Designing a minibinder for Alicyclobacillus adenine DNA glycosylase

The target is adenine DNA glycosylase from Alicyclobacillus.

Target sequence: MHYSAESLADFAHTLVAWYRVNARKLPWRETTDPYRILVSETMLQQTRVETVIPYYHRFVEAYPNAVALADAAEDDVMKLWEGLGYYRRARNLHRAMQVVRDAYGGEIPDDAEAVRALPGVGPYTAGAVMSIAFNRPQPAVDGNVLRVMARFLSITHPVDLPATKRTITDAVDLAIHTEEPRLLTQALMELGALVCVPRRPRCEMCPVASACLGRQQGTAPELPLKTAKKARRKVTVVALWIERDGALLAERRADDGLLAGMWQLPMVELPDDPPYSRDQLYLAARTRLHKLAFGNTIEEDVSSVAEKPAAVDFVIAAEARHVFTHLEWRVVVVRPVGYHQVHIATQSDNAMWVPRGELSKLVWPKVYQTLLSQLLHGLLVL

Starting binder sequence: DEELVLIAEAIEELAEHYAKTGLGSDLIIKKYNKYSDKIKEKYPEEYEELADAYEDFLYDYKKRNR

This is the structural model for those sequences.
């Protein structure tokens, strides 16, 4: 990968000129007050611009400066934050302003190390405050900037690697020294938000398209790259929908680990060798139903009056998938047909009959919340 | 140790469910107390999402139990 200080200077000048004409009017862009900029950047971390605008206005009206916020009761701060979510952000912002009041005389310092040391302030937020509020040539590199720069310079190394982030930060550092830092920082973010978007970048509208290596090489839509993730483990679960006299049979997971202490349908996990045929799913269901009817004890009298589970047919009633980072669950719910004569053993293994009206009082994993909602025709909106 | 990431995600989902229903606070607190330090040590990025979700849960919990 190769770039020159001249090409980055031309990039910076072109992008700032574009920004002056095309920038959205946003309330936090109408100020250089480091307090207001820190408030807006904190709100924007996990929240869209349209949602932030009314919260920003109410927040800065209530707390017009660092001391006003620092002096506020935490409960009052949280009340103004209500609806944004991610309340840890609000707590950290409050704590940060208390440090500003107590250690810096109520003024956010024009000092990169001091700003970086504030509670909840990472490298991006520090760079945003230093460049936007104080006009210092300090890079602010977020996901938008990573994408824009990887495409412009045709960087093919994964951007989640520290070395790649340093390469991009160094390129931004060269560019930001050639322009007004507050304008370049905002221009990079605006380009990434409006033009150099994650999917189908709008290169026909890009002010730097003629010099963009990613456009010239046809690789822009596929950049940035990230390191490959491990394939998810796939688990198929067959779950039994057993209902009697208006009650559903449910089990509580005991022990440690994933989903411990939560409720589930009686189930069996299948080996990691998909795909499974309908007959394989029903065999697993029949085997599980047999355990429910006879527990873990081998049945010695098979001439019982009650119908044996082996004679029960099944239908697929629903299925759902749940995707964790490293695991995908496929839960297939089957319903036994004609089983009303099958005797289910007395309570064992934390199993109980739960009346339909009581199901919403139990703690279910998300996949079962979805399945219950489907099978009860939306009575439990979870 | 992949299990720790899955447990973090499960706590996050429980916290989201608690916000809607008010159910499961004891389970959320127990799981967070048991696993959060280990998750922070081994999976710091995943821990940040978990900590965010837990703080949101604590806000909801305090609000419901005034």
């Amino acid at each position: 990968m190769h770039y020159s200080a001249e090409s980055l200077a031309d990039f910076a000048h072109t992008l700032v000129a574009w920004y002056r004409v095309n920038a959205r009017k946003l309330p936090w862009r109408e100020t250089t007050d480091p307090y207001r900029i820190l408030v807006s950047e904190t709100m924007l971390q996990q929240t869209r611009v349209e949602t932030v605008i009314p919260y920003y206005h109410r927040f800065v009206e209530a707390y017009p400066n660092a001391v006003a916020l620092a002096d506020a009761a935490e409960d009052d701060v949280m009340k103004l934050w209500e609806g944004l979510g991610y309340y840890r952000r609000a707590r950290n912002l409050h704590r940060a302003m208390q440090v500003v009041r107590d250690a810096y005389g109520g003024e956010i310092p024009d000092d990169a190390e001091a700003v970086r040391a504030l509670p909840g302030v990472g490298p991006y937020t520090a760079g945003a405050v230093m460049s936007i509020a104080f006009n210092r040539p300090q890079p602010a590199v977020d996901g938008n900037v990573l994408r824009v720069m990887a495409r412009f310079l045709s960087i093919t190394h994964p951007v989640d690697l520290p070395a790649t982030k340093r390469t991009i930060t160094d390129a931004v550092d060269l560019a930001i020294h050639t322009e007004e830092p507050r304008l370049l920082t905002q221009a990079l973010m605006e380009l990434g938000a409006l033009v150099c978007v994650p999917r189908r970048p709008r290169c026909e509208m890009c002010p730097v398209a003629s010099a963009c290596l990613g456009r010239q090489q046809g690789t822009a839509p596929e950049l940035p790259l990230k390191t490959a993730k491990k394939a998810r483990r796939k688990v198929t679960v067959v779950a039994l929908w057993i209902e009697r006299d208006g009650a559903l049979l449910a089990e509580r997971r005991a022990d440690d680990g994933l989903l411990a202490g939560m409720w589930q349908l009686p189930m069996v996990e299948l080996p990691d060798d998909p795909p499974y045929s309908r007959d394989q799913l029903y065999l697993a269901a029949r085997t599980r139903l047999h355990k429910l009817a006879f527990g873990n004890t081998i049945e010695e009298d098979v001439s019982s009056v009650a119908e044996k589970p082996a004679a029960v047919d099944f239908v697929i009633a629903a299925e759902a998938r749940h995707v964790f980072t490293h695991l995908e669950w496929r839960v297939v719910v089957v319903r036994p047909v004609g089983y009303h004569q099958v005797h289910i053993a007395t309570q064992s293994d934390n199993a109980m009959w739960v009346p339909r009206g009581e199901l919403s009082k139990l703690v279910w994993p998300k996949v079962y919340q979805t399945l219950l909602s489907q099978l009860l025709h939306g009575l439990l909106v979870l | 140790d992949e299990e720790l990431v899955l447990i973090a995600e499960a706590i996050e989902e429980l916290a989201e469910h608690y916000a809607k229903t008010g159910l499961g606070s004891d389970l959320i607190i127990k799981k967070y107390n048991k696993y959060s330090d280990k998750i922070k040590e081994k999976y710091p990025e995943e821990y940040e999402e978990l900590a965010d979700a837990y703080e949101d849960f604590l806000y909801d919990y305090k609000k419901r139990n005034r």

All structures and effects on binding here are a prediction model's best estimates, not measurements.

Problem: The first variant changes K to F at position 31 of the binder, where the lysine hydrogen-bonds to the backbone of target A260. How does it compare with the starting design?

Solution: It is disfavored by the calculation, and the starting design remains the running best. F31 rests against A260, but its ring cannot donate a hydrogen bond, which probably explains the setback.

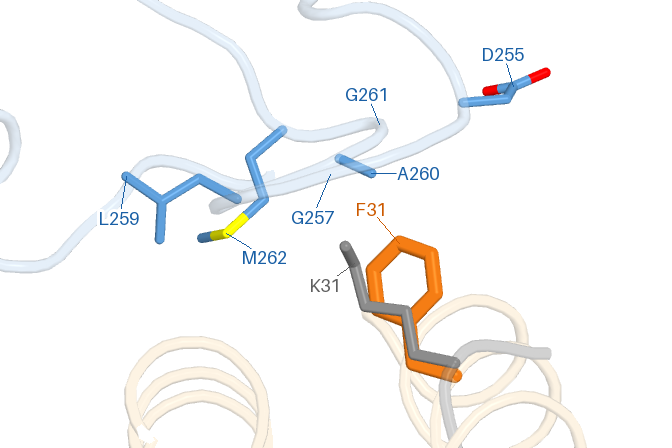
K to F at position 31 near target A260 and G261, with the old side chain gray, the new one orange and target residues blue. Dashes in these pictures mark polar contacts in a single prediction; a bond that most other predictions lack is treated as absent in the text.

Problem: Binder E13 hydrogen-bonds to target H322 and touches K366, while binder L27 lies against target G261. What follows from E to F at position 13 with L to T at position 27?

Solution: The calculation strongly disfavors the pair. The binder can no longer be placed reliably, so its contacts cannot be interpreted and neither substitution can be singled out.

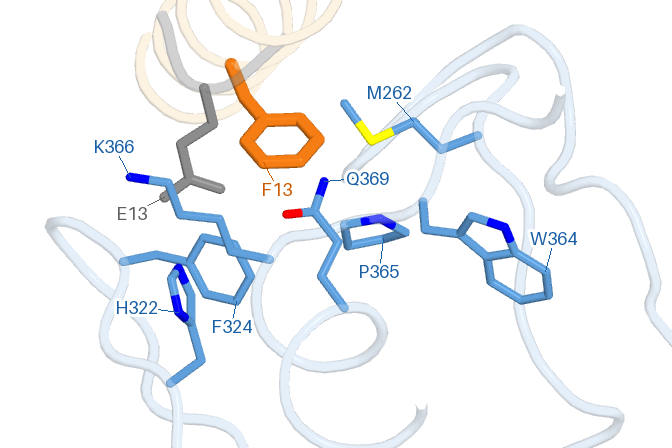
E to F at position 13, with target H322, F324 and K366.

Problem: Binder L14 contacts target M262, and binder A51 contacts target R88. How does L to I at position 14 fare alongside A to G at position 51?

Solution: This variant is disfavored. I14 still meets M262, but G51 hardly reaches R88, and binder K31 loses its bond to target A260. Isoleucine's different shape or glycine's tendency to loosen a helix could be responsible.

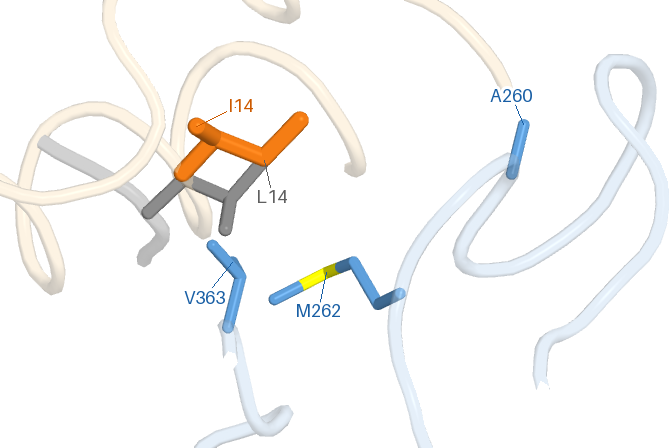
L to I at position 14, with target A260, M262 and V363.

Problem: Binder E2 forms a salt bridge with target K230, and binder E3 only grazes target G257 and L258. What about E to R at position 2 with E to L at position 3?

Solution: The calculation is indifferent, so the running best stays. R2 trades the salt bridge for a hydrogen bond and packing with target H326, and L3 meets L258. This end of the helix appears tolerant.

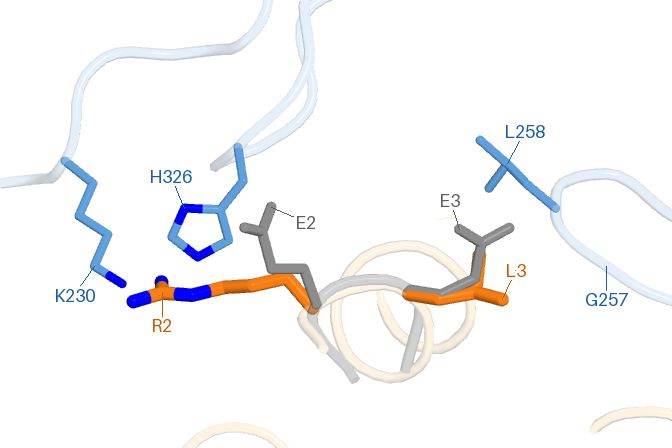
E to R at position 2 and E to L at position 3, with target K230, L258 and H326.

Problem: Binder H17 hydrogen-bonds to target Q369, whereas binder A53 has no consistent target partner. What is the effect of H to L at position 17 with A to T at position 53?

Solution: The pair is favored and becomes the running best. L17 settles against target V363, and binder E16 gains a salt bridge with target K366, though binder K62 loses one with target D75. Since T53 also lacks a steady partner, position 17 is the likelier contributor, but it is not tested alone.

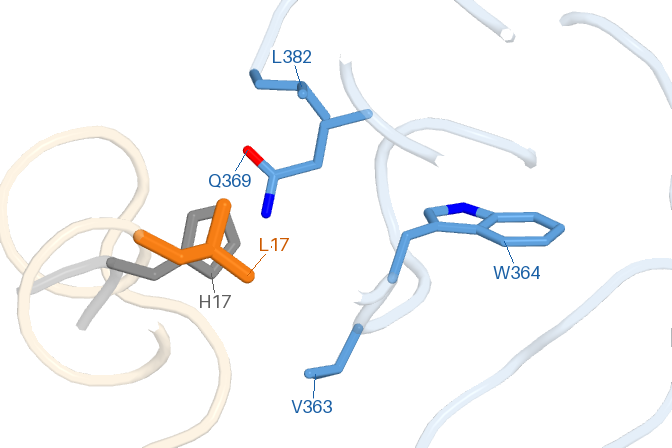
H to L at position 17, with target V363 and Q369.

Problem: Binder L14 sits against target M262, and L23, in a binder loop, touches target K361. How does the calculation treat L to K at position 14 with L to F at position 23?

Solution: It disfavors them heavily. K14 keeps M262 and bonds to the backbone of target A260, while binder K31 loses its own bond there. F23 makes no lasting contact. A charge beside nonpolar M262 may be costly, as may the lost loop contact.

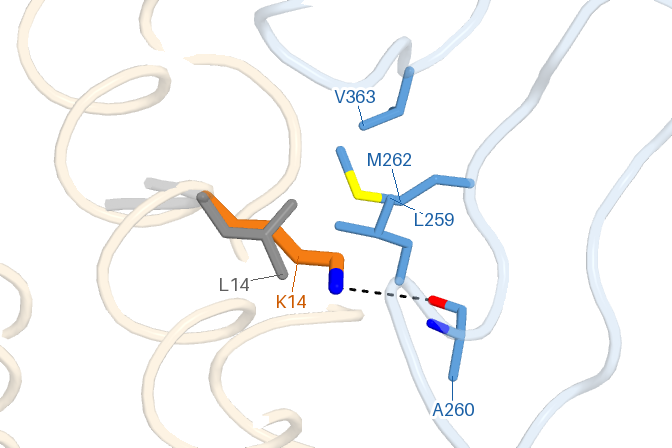
L to K at position 14, with target A260, M262 and V363.

Problem: Binder L6 nestles against target L258, F324 and L327. What happens with L to E at position 6?

Solution: The calculation favors it, and E6 joins the running best. The glutamate still contacts L258 and F324, and it hydrogen-bonds to both the backbone and side chain of target H326. Its carbon stem apparently preserves useful packing while its carboxylate adds bonds that leucine cannot make.

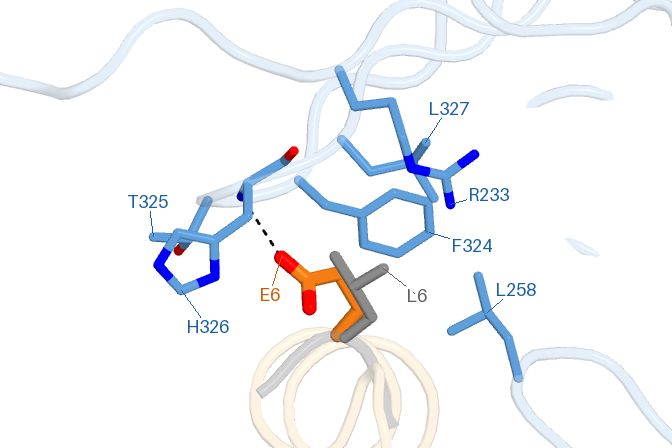
L to E at position 6, with target L258, F324, H326 and L327.

Problem: Binder K31 donates a hydrogen bond to the backbone of target A260. How does K to N at position 31 compare?

Solution: Asparagine is favored and is carried forward. It keeps the A260 bond, while binder A10 now meets target L259 and binder L27 reaches target M262 and V363. A shorter donor plausibly lets the helices sit closer to this target loop.

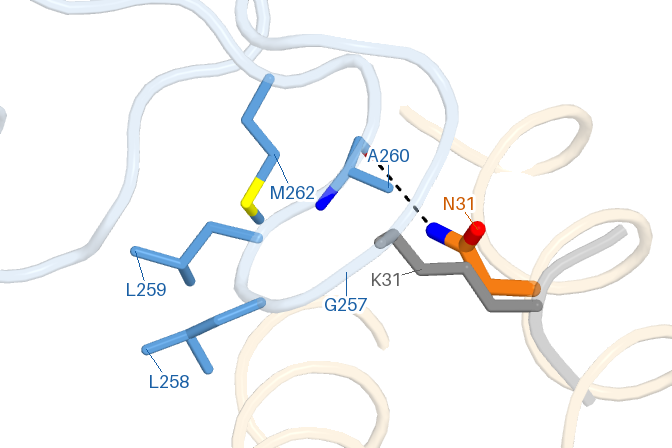
K to N at position 31, with target L259, A260 and M262.

Problem: Binder A10 touches target L259, and binder N31 bonds to the backbone of target A260. What comes of A to E at position 10 with N to K at position 31?

Solution: The variant is disfavored. E10 contacts target L258, L259 and M262 and bonds to the L259 backbone, while K31 retains the A260 bond. Undoing the favored asparagine could explain the result, so E10's own effect is uncertain.

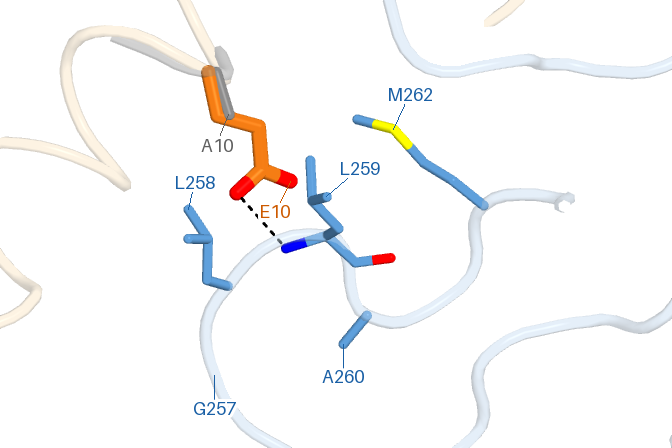
A to E at position 10, with target L258, L259 and M262.

Problem: Binder E6 hydrogen-bonds to target H326 and touches F324 and L327, while binder L14 contacts target M262. How does E to L at position 6 fare with L to E at position 14?

Solution: This combination is strongly disfavored by the calculation. L6 keeps the packing but gives up the hydrogen bonds, and E14 puts a charge against M262. Both probably contribute, although their shares are unknown.

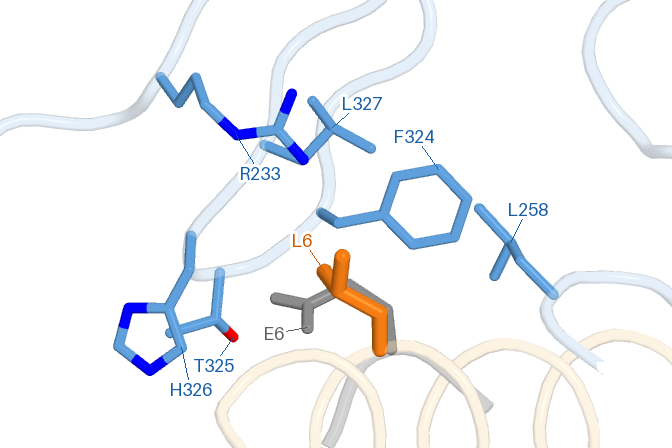
E to L at position 6, with target F324, H326 and L327.

Problem: Binder E9 lies against target F324 and hydrogen-bonds to the side chain and backbone of target T325. What does E to P at position 9 do?

Solution: The calculation disfavors proline. P9 still touches F324, but its bonds to T325 are gone, and binder E6 loses its bond to the side chain of target H326. Proline lacks the backbone hydrogen that a helix needs, so distortion of the first helix is a likely cause.

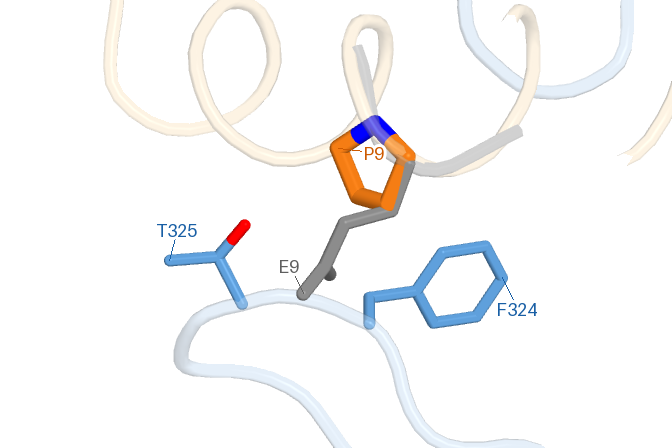
E to P at position 9, with target F324 and T325.

Problem: Binder L14 touches target M262, and binder D56 hydrogen-bonds to the backbone of target Y86 and Y87. What is the verdict on L to N at position 14 with D to A at position 56?

Solution: Together they are disfavored. N14 remains beside M262, while A56 keeps only a contact with Y87. Either the lost backbone bonds or the more polar residue at position 14 could account for this.

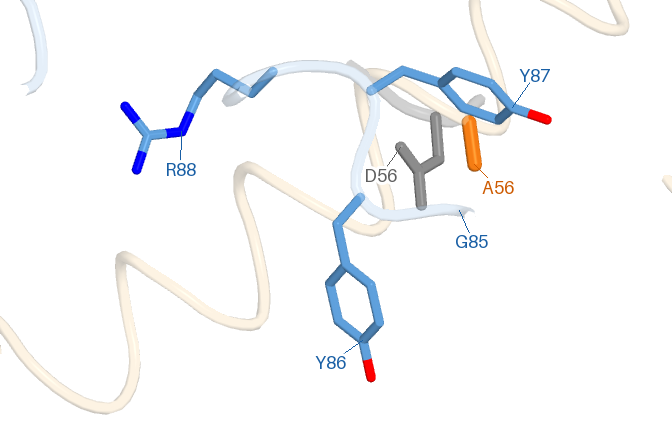
D to A at position 56, with target Y86 and Y87.

Problem: Binder E9 contacts target F324 and bonds to target T325. How is E to R at position 9 judged?

Solution: It is neither favored nor disfavored, and E9 stays. R9 keeps F324 but drops the T325 bonds, while binder V5 and E6 pick up bonds to T325. Proline causes much the same exchange, which suggests that its penalty comes from helix geometry and that the bonds made by E9 are replaceable.

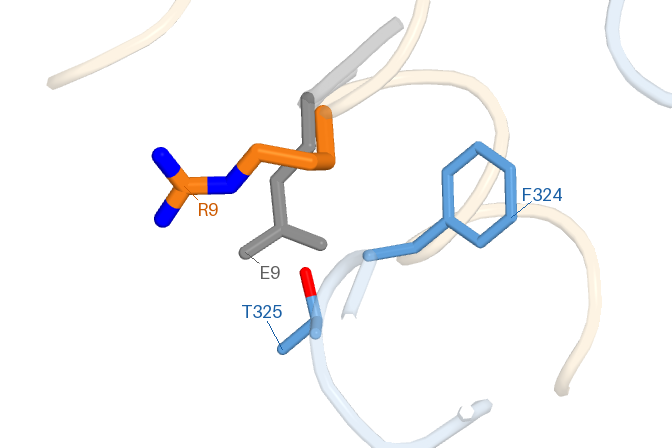
E to R at position 9, with target F324 and T325.

Problem: Binder L17 rests on target V363, and binder E48 forms a salt bridge with target R88. What results from L to T at position 17 with E to D at position 48?

Solution: The calculation sees essentially no difference, leaving the running best unchanged. D48 preserves the salt bridge, and T17 exchanges the V363 contact for a hydrogen bond to target Q369. Position 17 therefore seems not to require a hydrophobic residue. The starting histidine also bonds to Q369, so these contacts do not fully explain the earlier gain.

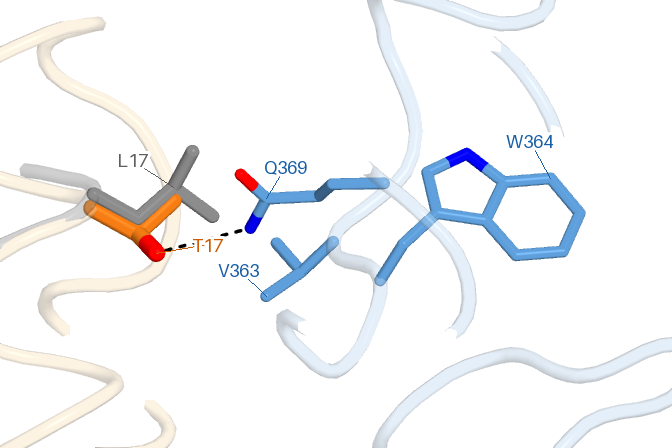
L to T at position 17, with target V363 and Q369.

Problem: Binder L27 lies across target G261, M262 and V363. How does L to N at position 27 turn out?

Solution: It is disfavored by the calculation. N27 hydrogen-bonds to the G261 backbone but no longer packs against this patch. The new bond probably cannot repay the lost nonpolar contact.

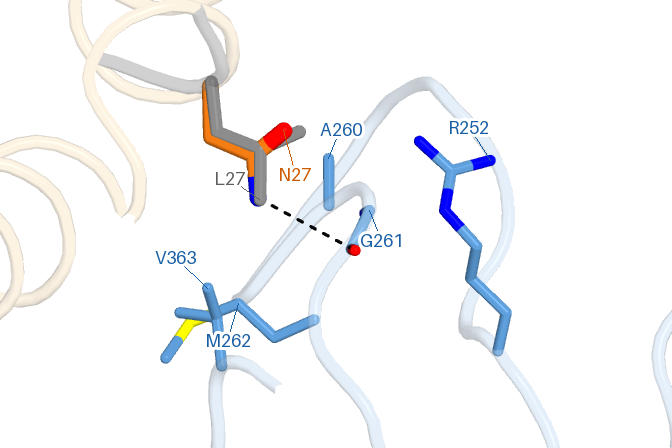
L to N at position 27, with target G261, M262 and V363.

Problem: Binder L14 makes its contact with target M262. What is the effect of L to R at position 14 alone?

Solution: Arginine is strongly disfavored. R14 touches M262 and target V363, but binder L27 loses M262 and binder L23 loses target K361. A long, charged side chain seems to disrupt this nonpolar cluster, consistent with the poor results of the variants carrying K14 or E14.

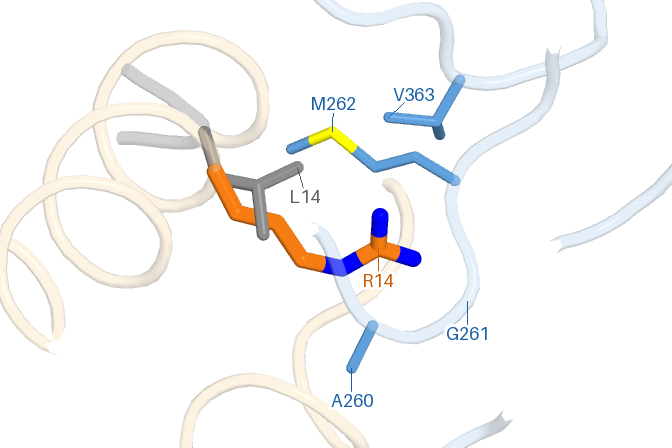
L to R at position 14, with target M262 and V363.

The best design overall carries L to E at position 6, H to L at position 17, K to N at position 31 and A to T at position 53. The calculation strongly favors it over the start and models its interface with confidence.

Final binder sequence: DEELVEIAEAIEELAELYAKTGLGSDLIIKNYNKYSDKIKEKYPEEYEELADTYEDFLYDYKKRNR

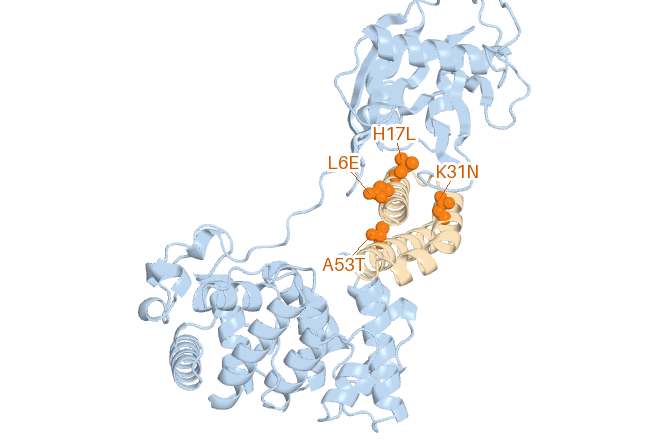
The whole final complex, with the target pale blue, the binder pale orange and the side chains that differ from the start as orange spheres.

Against this target, the predictions favor leucine at binder positions 14 and 27, covering the nonpolar patch around target M262 and V363. They also favor glutamate at binder position 6, which combines packing on target F324 with hydrogen bonds to H326, and a short donor, asparagine, at binder position 31 for the backbone of target A260. Binder positions 2, 3, 9 and 17 appear more flexible.

On the binder's third helix, acidic residues at positions 48, 52 and 55 pair with target R88 and R91, and D56 bonds to the backbone of target Y86 and Y87. These contacts persist from the start, although their individual worth is untested.

The predictions argue against charge at binder position 14, asparagine at 27, phenylalanine at 31 and proline at 9. They favor hydrogen bonds that preserve the surrounding packing, as at position 6, over those that replace it, as at position 27.